Antibody Fv design against an ArsR family transcriptional regulator

The starting design was an antibody Fv whose light chain (LC) lay across a helix and neighbouring strands of an ArsR family transcriptional regulator from Pseudomonadota. Its heavy chain (HC) met the end of that helix and nearby loops. All structures and binding outcomes here were computed, and none was measured in an assay.

Target: MDGVLQYLRSHGQGFDTEIAAAIGMPIEKVRRQLADLSADGDVLVCRSIQFKEGQPVEAMLCRVSGYIPPASPGRKPKR

Starting design: VH: QVQLKESGPGILQPSQTLSLTCSFSGFSLSTSRKMLSWIRQPSGKGLEWLAHIISNNESAYNPSLKSRLKISKDTSNNQVFLKITSVDTADTATYYCVQLSRGYWGQGTSVTVSS VL: DIVLTQSPGSLAVSLGQRATISCRASESLEKLGFDFLHWYQQKPGQPPKLLIYRASNRASGIPDRFSGSGSRTDFTLTINPVEADDVATYYCQQSVNLLPTFGAGTKLEIK

Backbone model:
Amino acid sequence: MDGVLQYLRSHGQGFDTEIAAAIGMPIEKVRRQLADLSADGDVLVCRSIQFKEGQPVEAMLCRVSGYIPPASPGRKPKR
Amino acid sequence: QVQLKESGPGILQPSQTLSLTCSFSGFSLSTSRKMLSWIRQPSGKGLEWLAHIISNNESAYNPSLKSRLKISKDTSNNQVFLKITSVDTADTATYYCVQLSRGYWGQGTSVTVSS
Amino acid sequence: DIVLTQSPGSLAVSLGQRATISCRASESLEKLGFDFLHWYQQKPGQPPKLLIYRASNRASGIPDRFSGSGSRTDFTLTINPVEADDVATYYCQQSVNLLPTFGAGTKLEIK
Repeated sequence: MDGVLQYLRSHGQGFDTEIAAAIGMPIEKVRRQLADLSADGDVLVCRSIQFKEGQPVEAMLCRVSGYIPPASPGRKPKR
Repeated sequence: QVQLKESGPGILQPSQTLSLTCSFSGFSLSTSRKMLSWIRQPSGKGLEWLAHIISNNESAYNPSLKSRLKISKDTSNNQVFLKITSVDTADTATYYCVQLSRGYWGQGTSVTVSS
Repeated sequence: DIVLTQSPGSLAVSLGQRATISCRASESLEKLGFDFLHWYQQKPGQPPKLLIYRASNRASGIPDRFSGSGSRTDFTLTINPVEADDVATYYCQQSVNLLPTFGAGTKLEIK
């Protein structure tokens, strides 16, 4: 259960297929957990196009809700 | 078991602010990642979603009403609040507090905006 | 917004017969291999009651004479056999995103 959410918290986002590969979980189980997390508002899921062997395939890009990027173009790092 | 109970003013005048409270039990918004929603229904008519609040303080609003809506929570007292500013007669409805992911609905609170 | 169009708006069915209610979505409700279309029953003076979630799964305590089918944009609620207790309004609802929408409802009556 926490493996999918932990992955997304660590990476910010990821495709459902990438999550499955990374945590060693069957894709159907990953998708069920993502569906539950999405229904509770913990994860946002978007359709995306990936290319597999030159062919476009639909993929689900998943992101932890409330994910905030670490930097923006208007901010200057201090050295 | 999950329990949801709405409370509100019953009757108010046009231009006032409608304040609604959902008191809940059987789960915690601070320790579980549950979403609560407000949905309303005018008498004899369909259902209209208003807003969500999530345990991490994120919220979402119906775009057609967004400028008039504010959802908030008090996790220590297990309450969620909805405010609707500048009400008119079109806001007359039964208002429900809902845990949509589980299909749990409160009994609703009736609100009439008198002309 | 995703528009859900229910048909018919009302129907009258004899006791013991089959009732069929349709819900059509303006775009696919499929996400992650699931269809995020749900069915509710509402009786006067009561909140809606969940019957079917994710197109075809009966909610707890719902008798098997209620069934759901369909995918992507076209969905059906079937009540077979219809009983007197089924007099109600039925709504479809989608949750494919964080902006849930509802059908306009179908009123079921006994003739």

Numbering is sequential along each chain, and residues without an HC or LC label belong to the target. Each step mutated the parent sequence, the best design up to that point, and was compared with it.

The first step changed HC Ile54, which rested on the target's Gly41 in a loop, to Leu. Predicted binding stayed about where it was, so the parent sequence stood. Leu only grazed Gly41 and Ser65, suggesting that this contact tolerated either isomer.

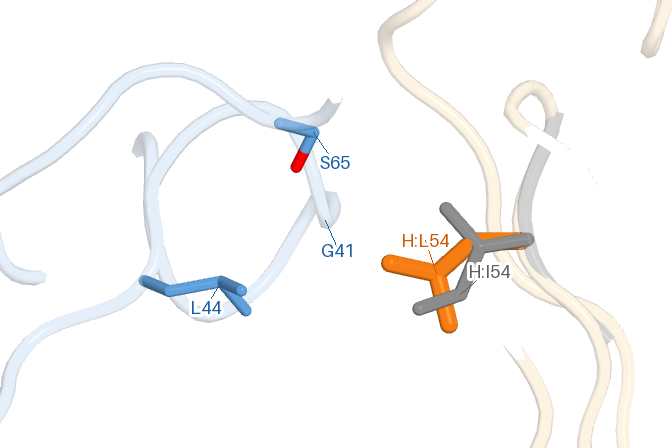
HC Ile54 to Leu near target Gly41, Leu44 and Ser65, with the old binder overlaid on the new pose (old side chain gray, new orange, target blue). Each close-up shows one of several predicted models, with close polar atoms joined by dashes; only those that persist from model to model count as bonds in the text.

Step 2 combined HC Ile54 to Arg with LC Leu32 to Val. That CDR-L1 leucine lay against Arg31, Leu34 and Ala35 on the helix and Val45 and Met60 on the strands. The predicted interaction suffered badly, and the pair was dropped. No reliable pose emerged. Val may have been too short to span the patch, though the bulky, charged Arg could also have been responsible.

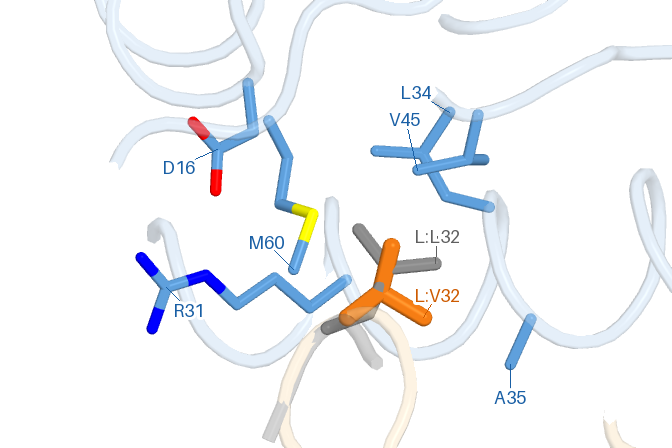
LC Leu32 to Val, with target Asp16, Arg31, Leu34, Ala35, Val45 and Met60.

Next came LC Ser28 to Gly and LC Glu30 to Asp. The serine brushed Arg47, and the glutamate's backbone hydrogen-bonded to it. The modelled grip was essentially unchanged, and neither mutation was kept. Gly made no steady contact, while Asp retained the backbone bond and added a salt bridge to Arg47, with no evident net benefit.

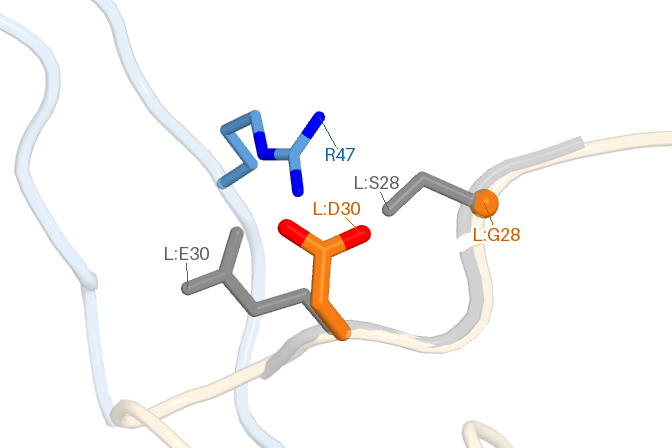
LC Ser28 to Gly and LC Glu30 to Asp beside target Arg47.

Step 4 changed LC Phe34, which covered Arg32 and Ala35 on the helix, to Asp. This shifted predicted binding very unfavorably and was discarded. The complex had no dependable pose. Despite the nearby arginines, a small carboxylate probably could not replace the ring's broad nonpolar surface.

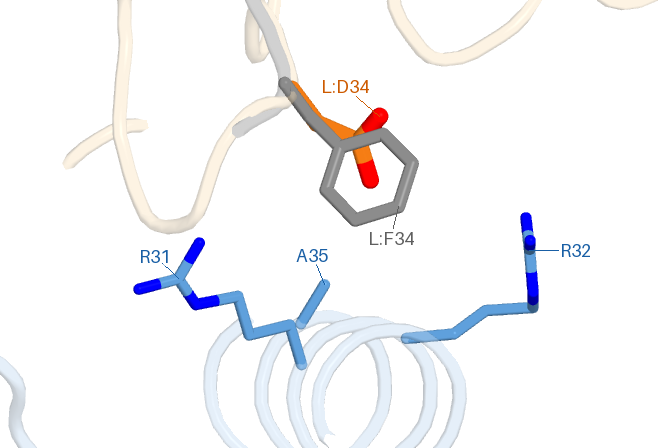
LC Phe34 to Asp, with target Arg31, Arg32 and Ala35.

Step 5 revisited HC Ile54 to Leu, beside Gly41, together with HC Ala60 to Leu, at a position with no steady target contact. The predicted interaction benefited, and this became the parent sequence. HC Leu54 skimmed Gly41, HC Leu60 made no lasting contact, and LC Glu30 gained a salt bridge to Arg47. Since HC Leu54 alone had been neutral, HC Leu60 probably contributed, though the contacts did not show how.

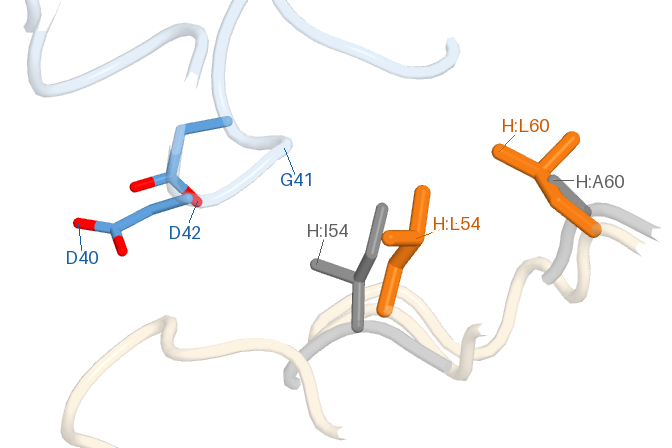
HC Ile54 to Leu and HC Ala60 to Leu, with target Asp40, Gly41 and Asp42.

Step 6 paired HC Ser101 to His with LC Leu98 to Val. The CDR-H3 serine sat against Ala39 and Asp40 and hydrogen-bonded to the latter, while the leucine lightly touched Ser38, Gly41 and Leu44. The modelled grip loosened greatly, and the variant was set aside. Its placement was uncertain. His may have crowded the helix end, but the mutations were not separated.

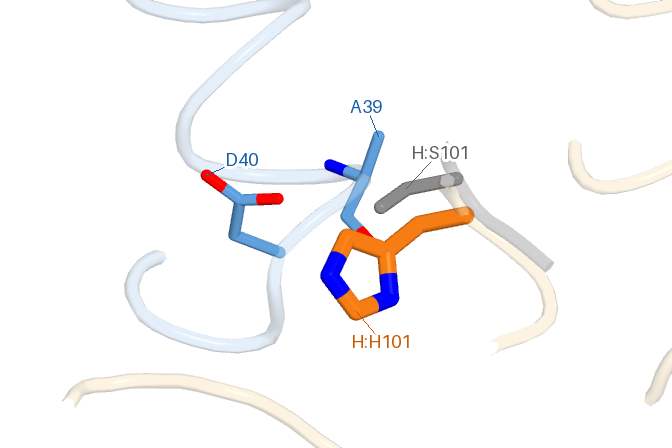
HC Ser101 to His, with target Ala39 and Asp40.

In step 7, HC Leu54, grazing Gly41, went to Asn, and LC Lys31, lying on Val45, went to Val. Predicted binding shifted unfavorably, so neither was retained. Asn brushed Ser65 and Val still met Val45. However, HC Lys34 lost Asp40, LC Leu32 lost Ala35, and the LC Glu30 salt bridge disappeared, suggesting a slight slip of the whole binder.

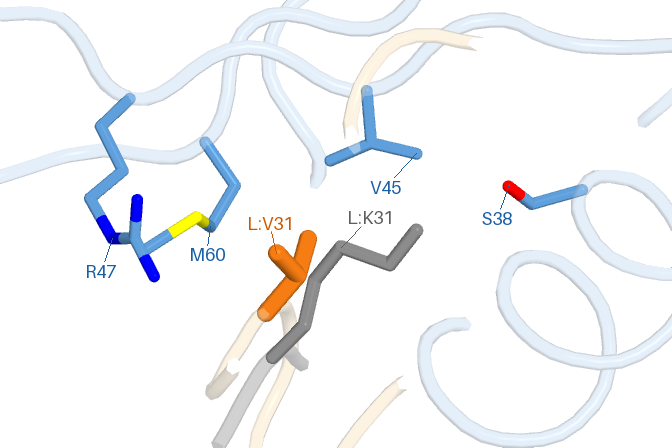
LC Lys31 to Val, with target Ser38, Val45, Arg47 and Met60.

Step 8 changed HC Ser101, bonded to Asp40, to Thr, and LC Leu32, between helix and strands, to Met. The computed interaction suffered severely, and the parent sequence remained. No trustworthy pose was found. Both swaps were conservative, so at least one site probably demanded a precise shape.

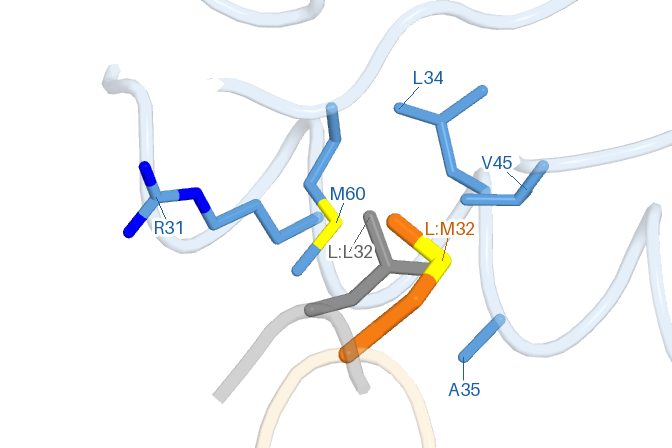
LC Leu32 to Met, with target Arg31, Leu34, Ala35, Val45 and Met60.

Step 9 took LC Asn97, a CDR-L3 residue without steady target contact, to Met. The predicted grip loosened, and the mutation was dropped. Met just reached Val45, a contact that did not explain the decline.

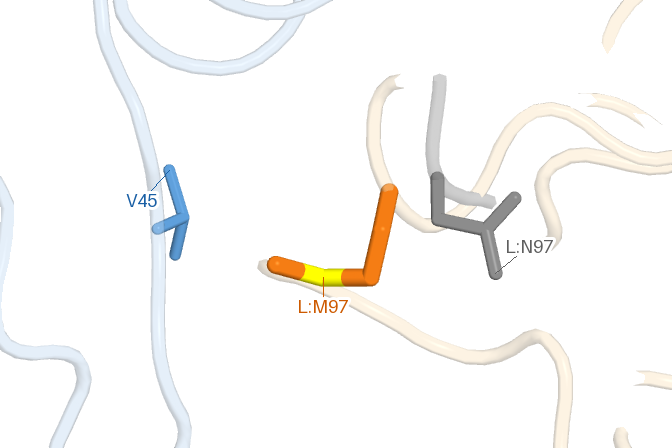
LC Asn97 to Met near target Val45.

Step 10 changed only LC Leu32 to Gly, removing the side chain that spanned the patch from Arg31 to Met60. Predicted binding shifted sharply for the worse, and Leu stayed. With no convincing pose left, this single mutation pointed to the leucine as an anchor, although glycine's flexibility may also have unsettled the loop.

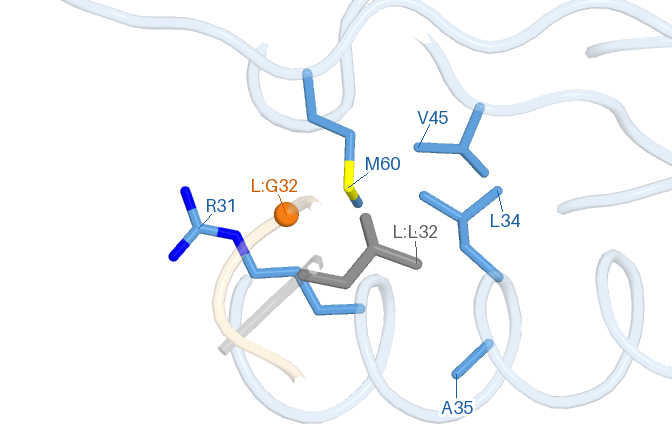
LC Leu32 to Gly, with target Arg31, Leu34, Ala35, Val45 and Met60.

Step 11 combined LC Lys31 to His, at the Val45 contact, with LC Leu32 to Ile in the adjoining patch. The modelled interaction suffered greatly, and both were rejected. His lay on Val45 and hydrogen-bonded to its backbone. Ile kept Leu34, Val45 and Met60 but missed Arg31 and Ala35, and LC Glu30 lost both its backbone bond and its salt bridge to Arg47. Ile branches closer to the backbone than Leu and may have seated the loop differently, though His could share the blame.

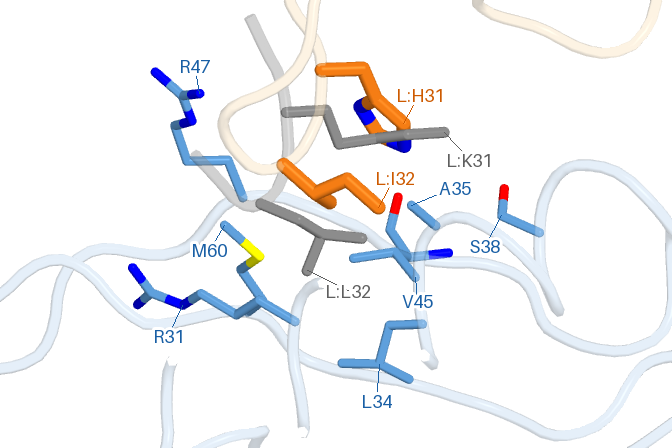
LC Lys31 to His and LC Leu32 to Ile, with target Arg31, Leu34, Ala35, Ser38, Val45, Arg47 and Met60.

Step 12 changed HC Asn56, in light contact with Ser65 and Gly66, to Gly. The predicted grip tightened, giving a new parent sequence. Gly touched the same residues just as lightly, but HC Leu54 now packed against Ser65 and HC Glu58 formed a salt bridge with Arg63. HC Met35 moved from Asp40 to Gly41, and LC Phe34 lost a contact with Arg31. Removing the side chain plausibly let CDR-H2 settle against the target.

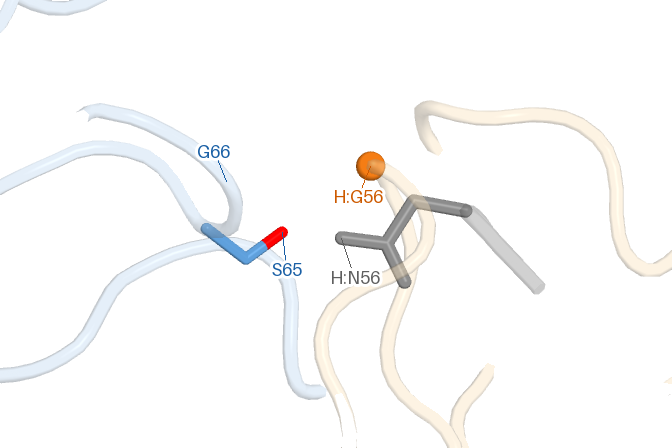
HC Asn56 to Gly, with target Ser65 and Gly66.

Step 13 paired HC Lys34 to Ile with LC Leu32 to Pro. The lysine had a salt bridge to Asp40, and the leucine still filled its patch. Predicted binding shifted strongly in the unfavorable direction, and the pair was abandoned. No credible pose remained. The lost charge pair, proline's constrained backbone and the missing leucine could each have contributed.

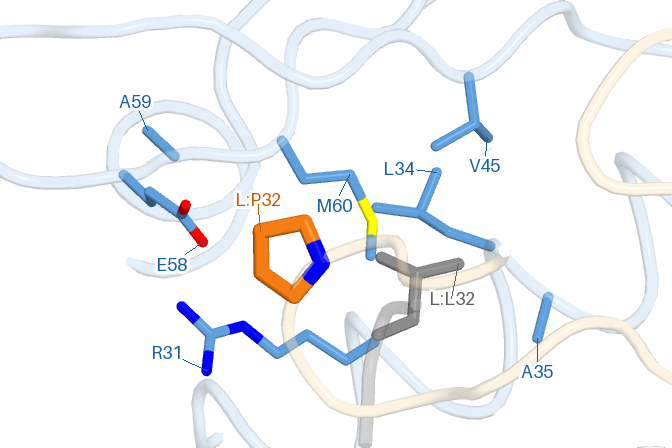
LC Leu32 to Pro, with target Arg31, Leu34, Ala35, Val45, Glu58, Ala59 and Met60.

Step 14 changed HC Leu36, which had no steady target contact, to Lys, and LC Lys31 to Leu. That lysine lay on Val45 and Met60 and hydrogen-bonded to the Val45 backbone. The predicted interaction benefited, and both mutations entered the parent sequence. LC Leu31 covered Val45, Arg47 and Met60, and LC Phe34 regained Arg31, while HC Lys36 made no lasting contact. Leu may have suited this largely nonpolar surface with more reach than Val, but its effect was not isolated.

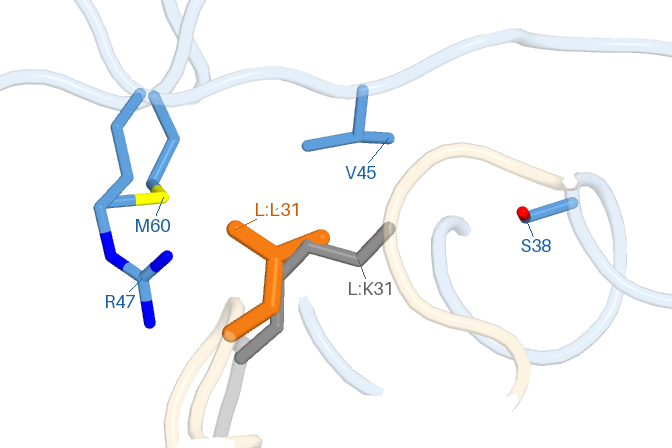
LC Lys31 to Leu, with target Ser38, Val45, Arg47 and Met60.

Step 15 changed HC Ser55 to Tyr and HC Gly56 to Thr. The serine hydrogen-bonded to Asp42, Ser65 and the Gly41 backbone, and the glycine's backbone bonded to Ser65. The modelled grip loosened, so neither was kept. Tyr found no steady contact and Thr only grazed Ser65. HC Leu54 lost Leu44 and Ser65, and HC Glu58 lost its salt bridge. A new one from HC Arg33 to Asp42, and HC Met35 returning to Asp40, evidently did not compensate. The larger residues probably pushed CDR-H2 away.

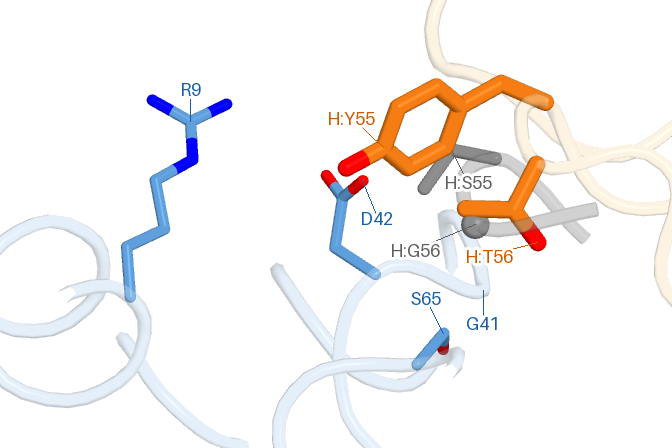
HC Ser55 to Tyr and HC Gly56 to Thr, with target Arg9, Gly41, Asp42 and Ser65.

Step 16 reverted HC Gly56, bonded to Ser65, to Asn, and HC Leu60, by then brushing Leu44, to Ala. Predicted binding shifted unfavorably, and the parent sequence stood. Asn bonded to the Ser65 backbone, while Ala made no steady contact. HC Arg33 and HC Met35 shifted much as in the previous step, HC Leu54 again lost Leu44 and Ser65, and HC Ser55 lost its bond to Gly41. This fitted a preference for glycine at HC position 56, although the two reversions were not separated.

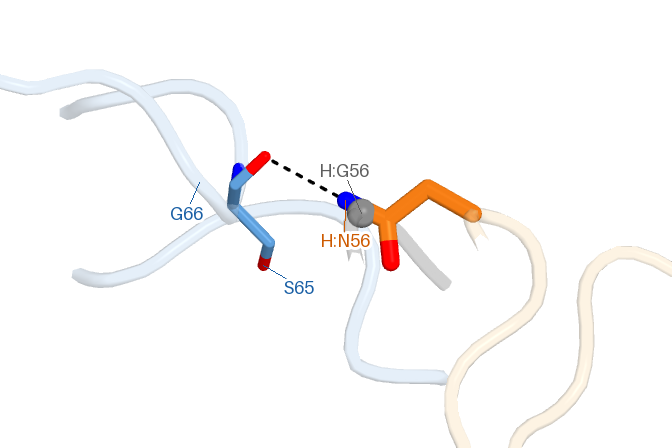
HC Gly56 to Asn, with target Ser65 and Gly66.

The best design came from step 14 and carried HC Leu36 to Lys, HC Ile54 to Leu, HC Asn56 to Gly, HC Ala60 to Leu and LC Lys31 to Leu. It had a confidently modelled interface and was predicted to bind far better than the start.

Final design: VH: QVQLKESGPGILQPSQTLSLTCSFSGFSLSTSRKMKSWIRQPSGKGLEWLAHILSGNESLYNPSLKSRLKISKDTSNNQVFLKITSVDTADTATYYCVQLSRGYWGQGTSVTVSS VL: DIVLTQSPGSLAVSLGQRATISCRASESLELLGFDFLHWYQQKPGQPPKLLIYRASNRASGIPDRFSGSGSRTDFTLTINPVEADDVATYYCQQSVNLLPTFGAGTKLEIK

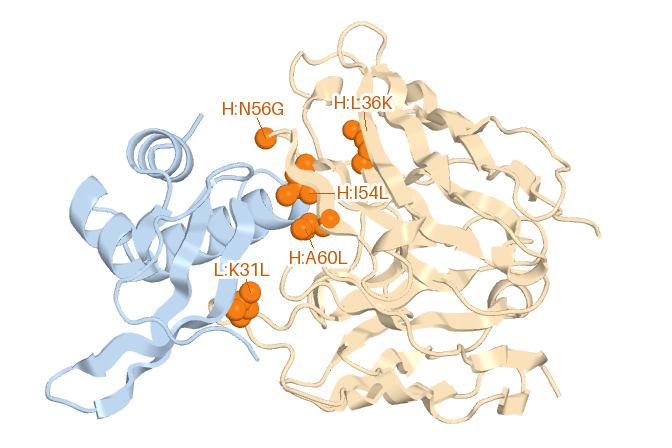
The whole final complex, with the target pale blue, the binder pale orange and the side chains that differ from the start as orange spheres.

Overall, the predictions favored nonpolar CDR-L1 side chains across the target's helix and strands: LC Leu32 on the patch around Leu34, Val45 and Met60, LC Phe34 over Arg32 and Ala35, and, less certainly, LC Leu31 along the strands. Every variant replacing LC Leu32 fared far worse, though only Gly was tried alone. Against the target's loops they favored a compact CDR-H2, with aliphatic HC Leu54, hydrogen-bonding HC Ser55 and HC Gly56, probably helped by HC Leu60. The best model also kept small, polar HC Ser101 and HC Lys34 at Asp40, and paired HC Glu58 with Arg63 and LC Arg54 with Asp36. The predictions argued against swapping LC Phe34 for an acid, putting Met at LC position 97, or adding bulk at HC positions 55, 56 and 101, though the evidence on bulk came mostly from paired mutations.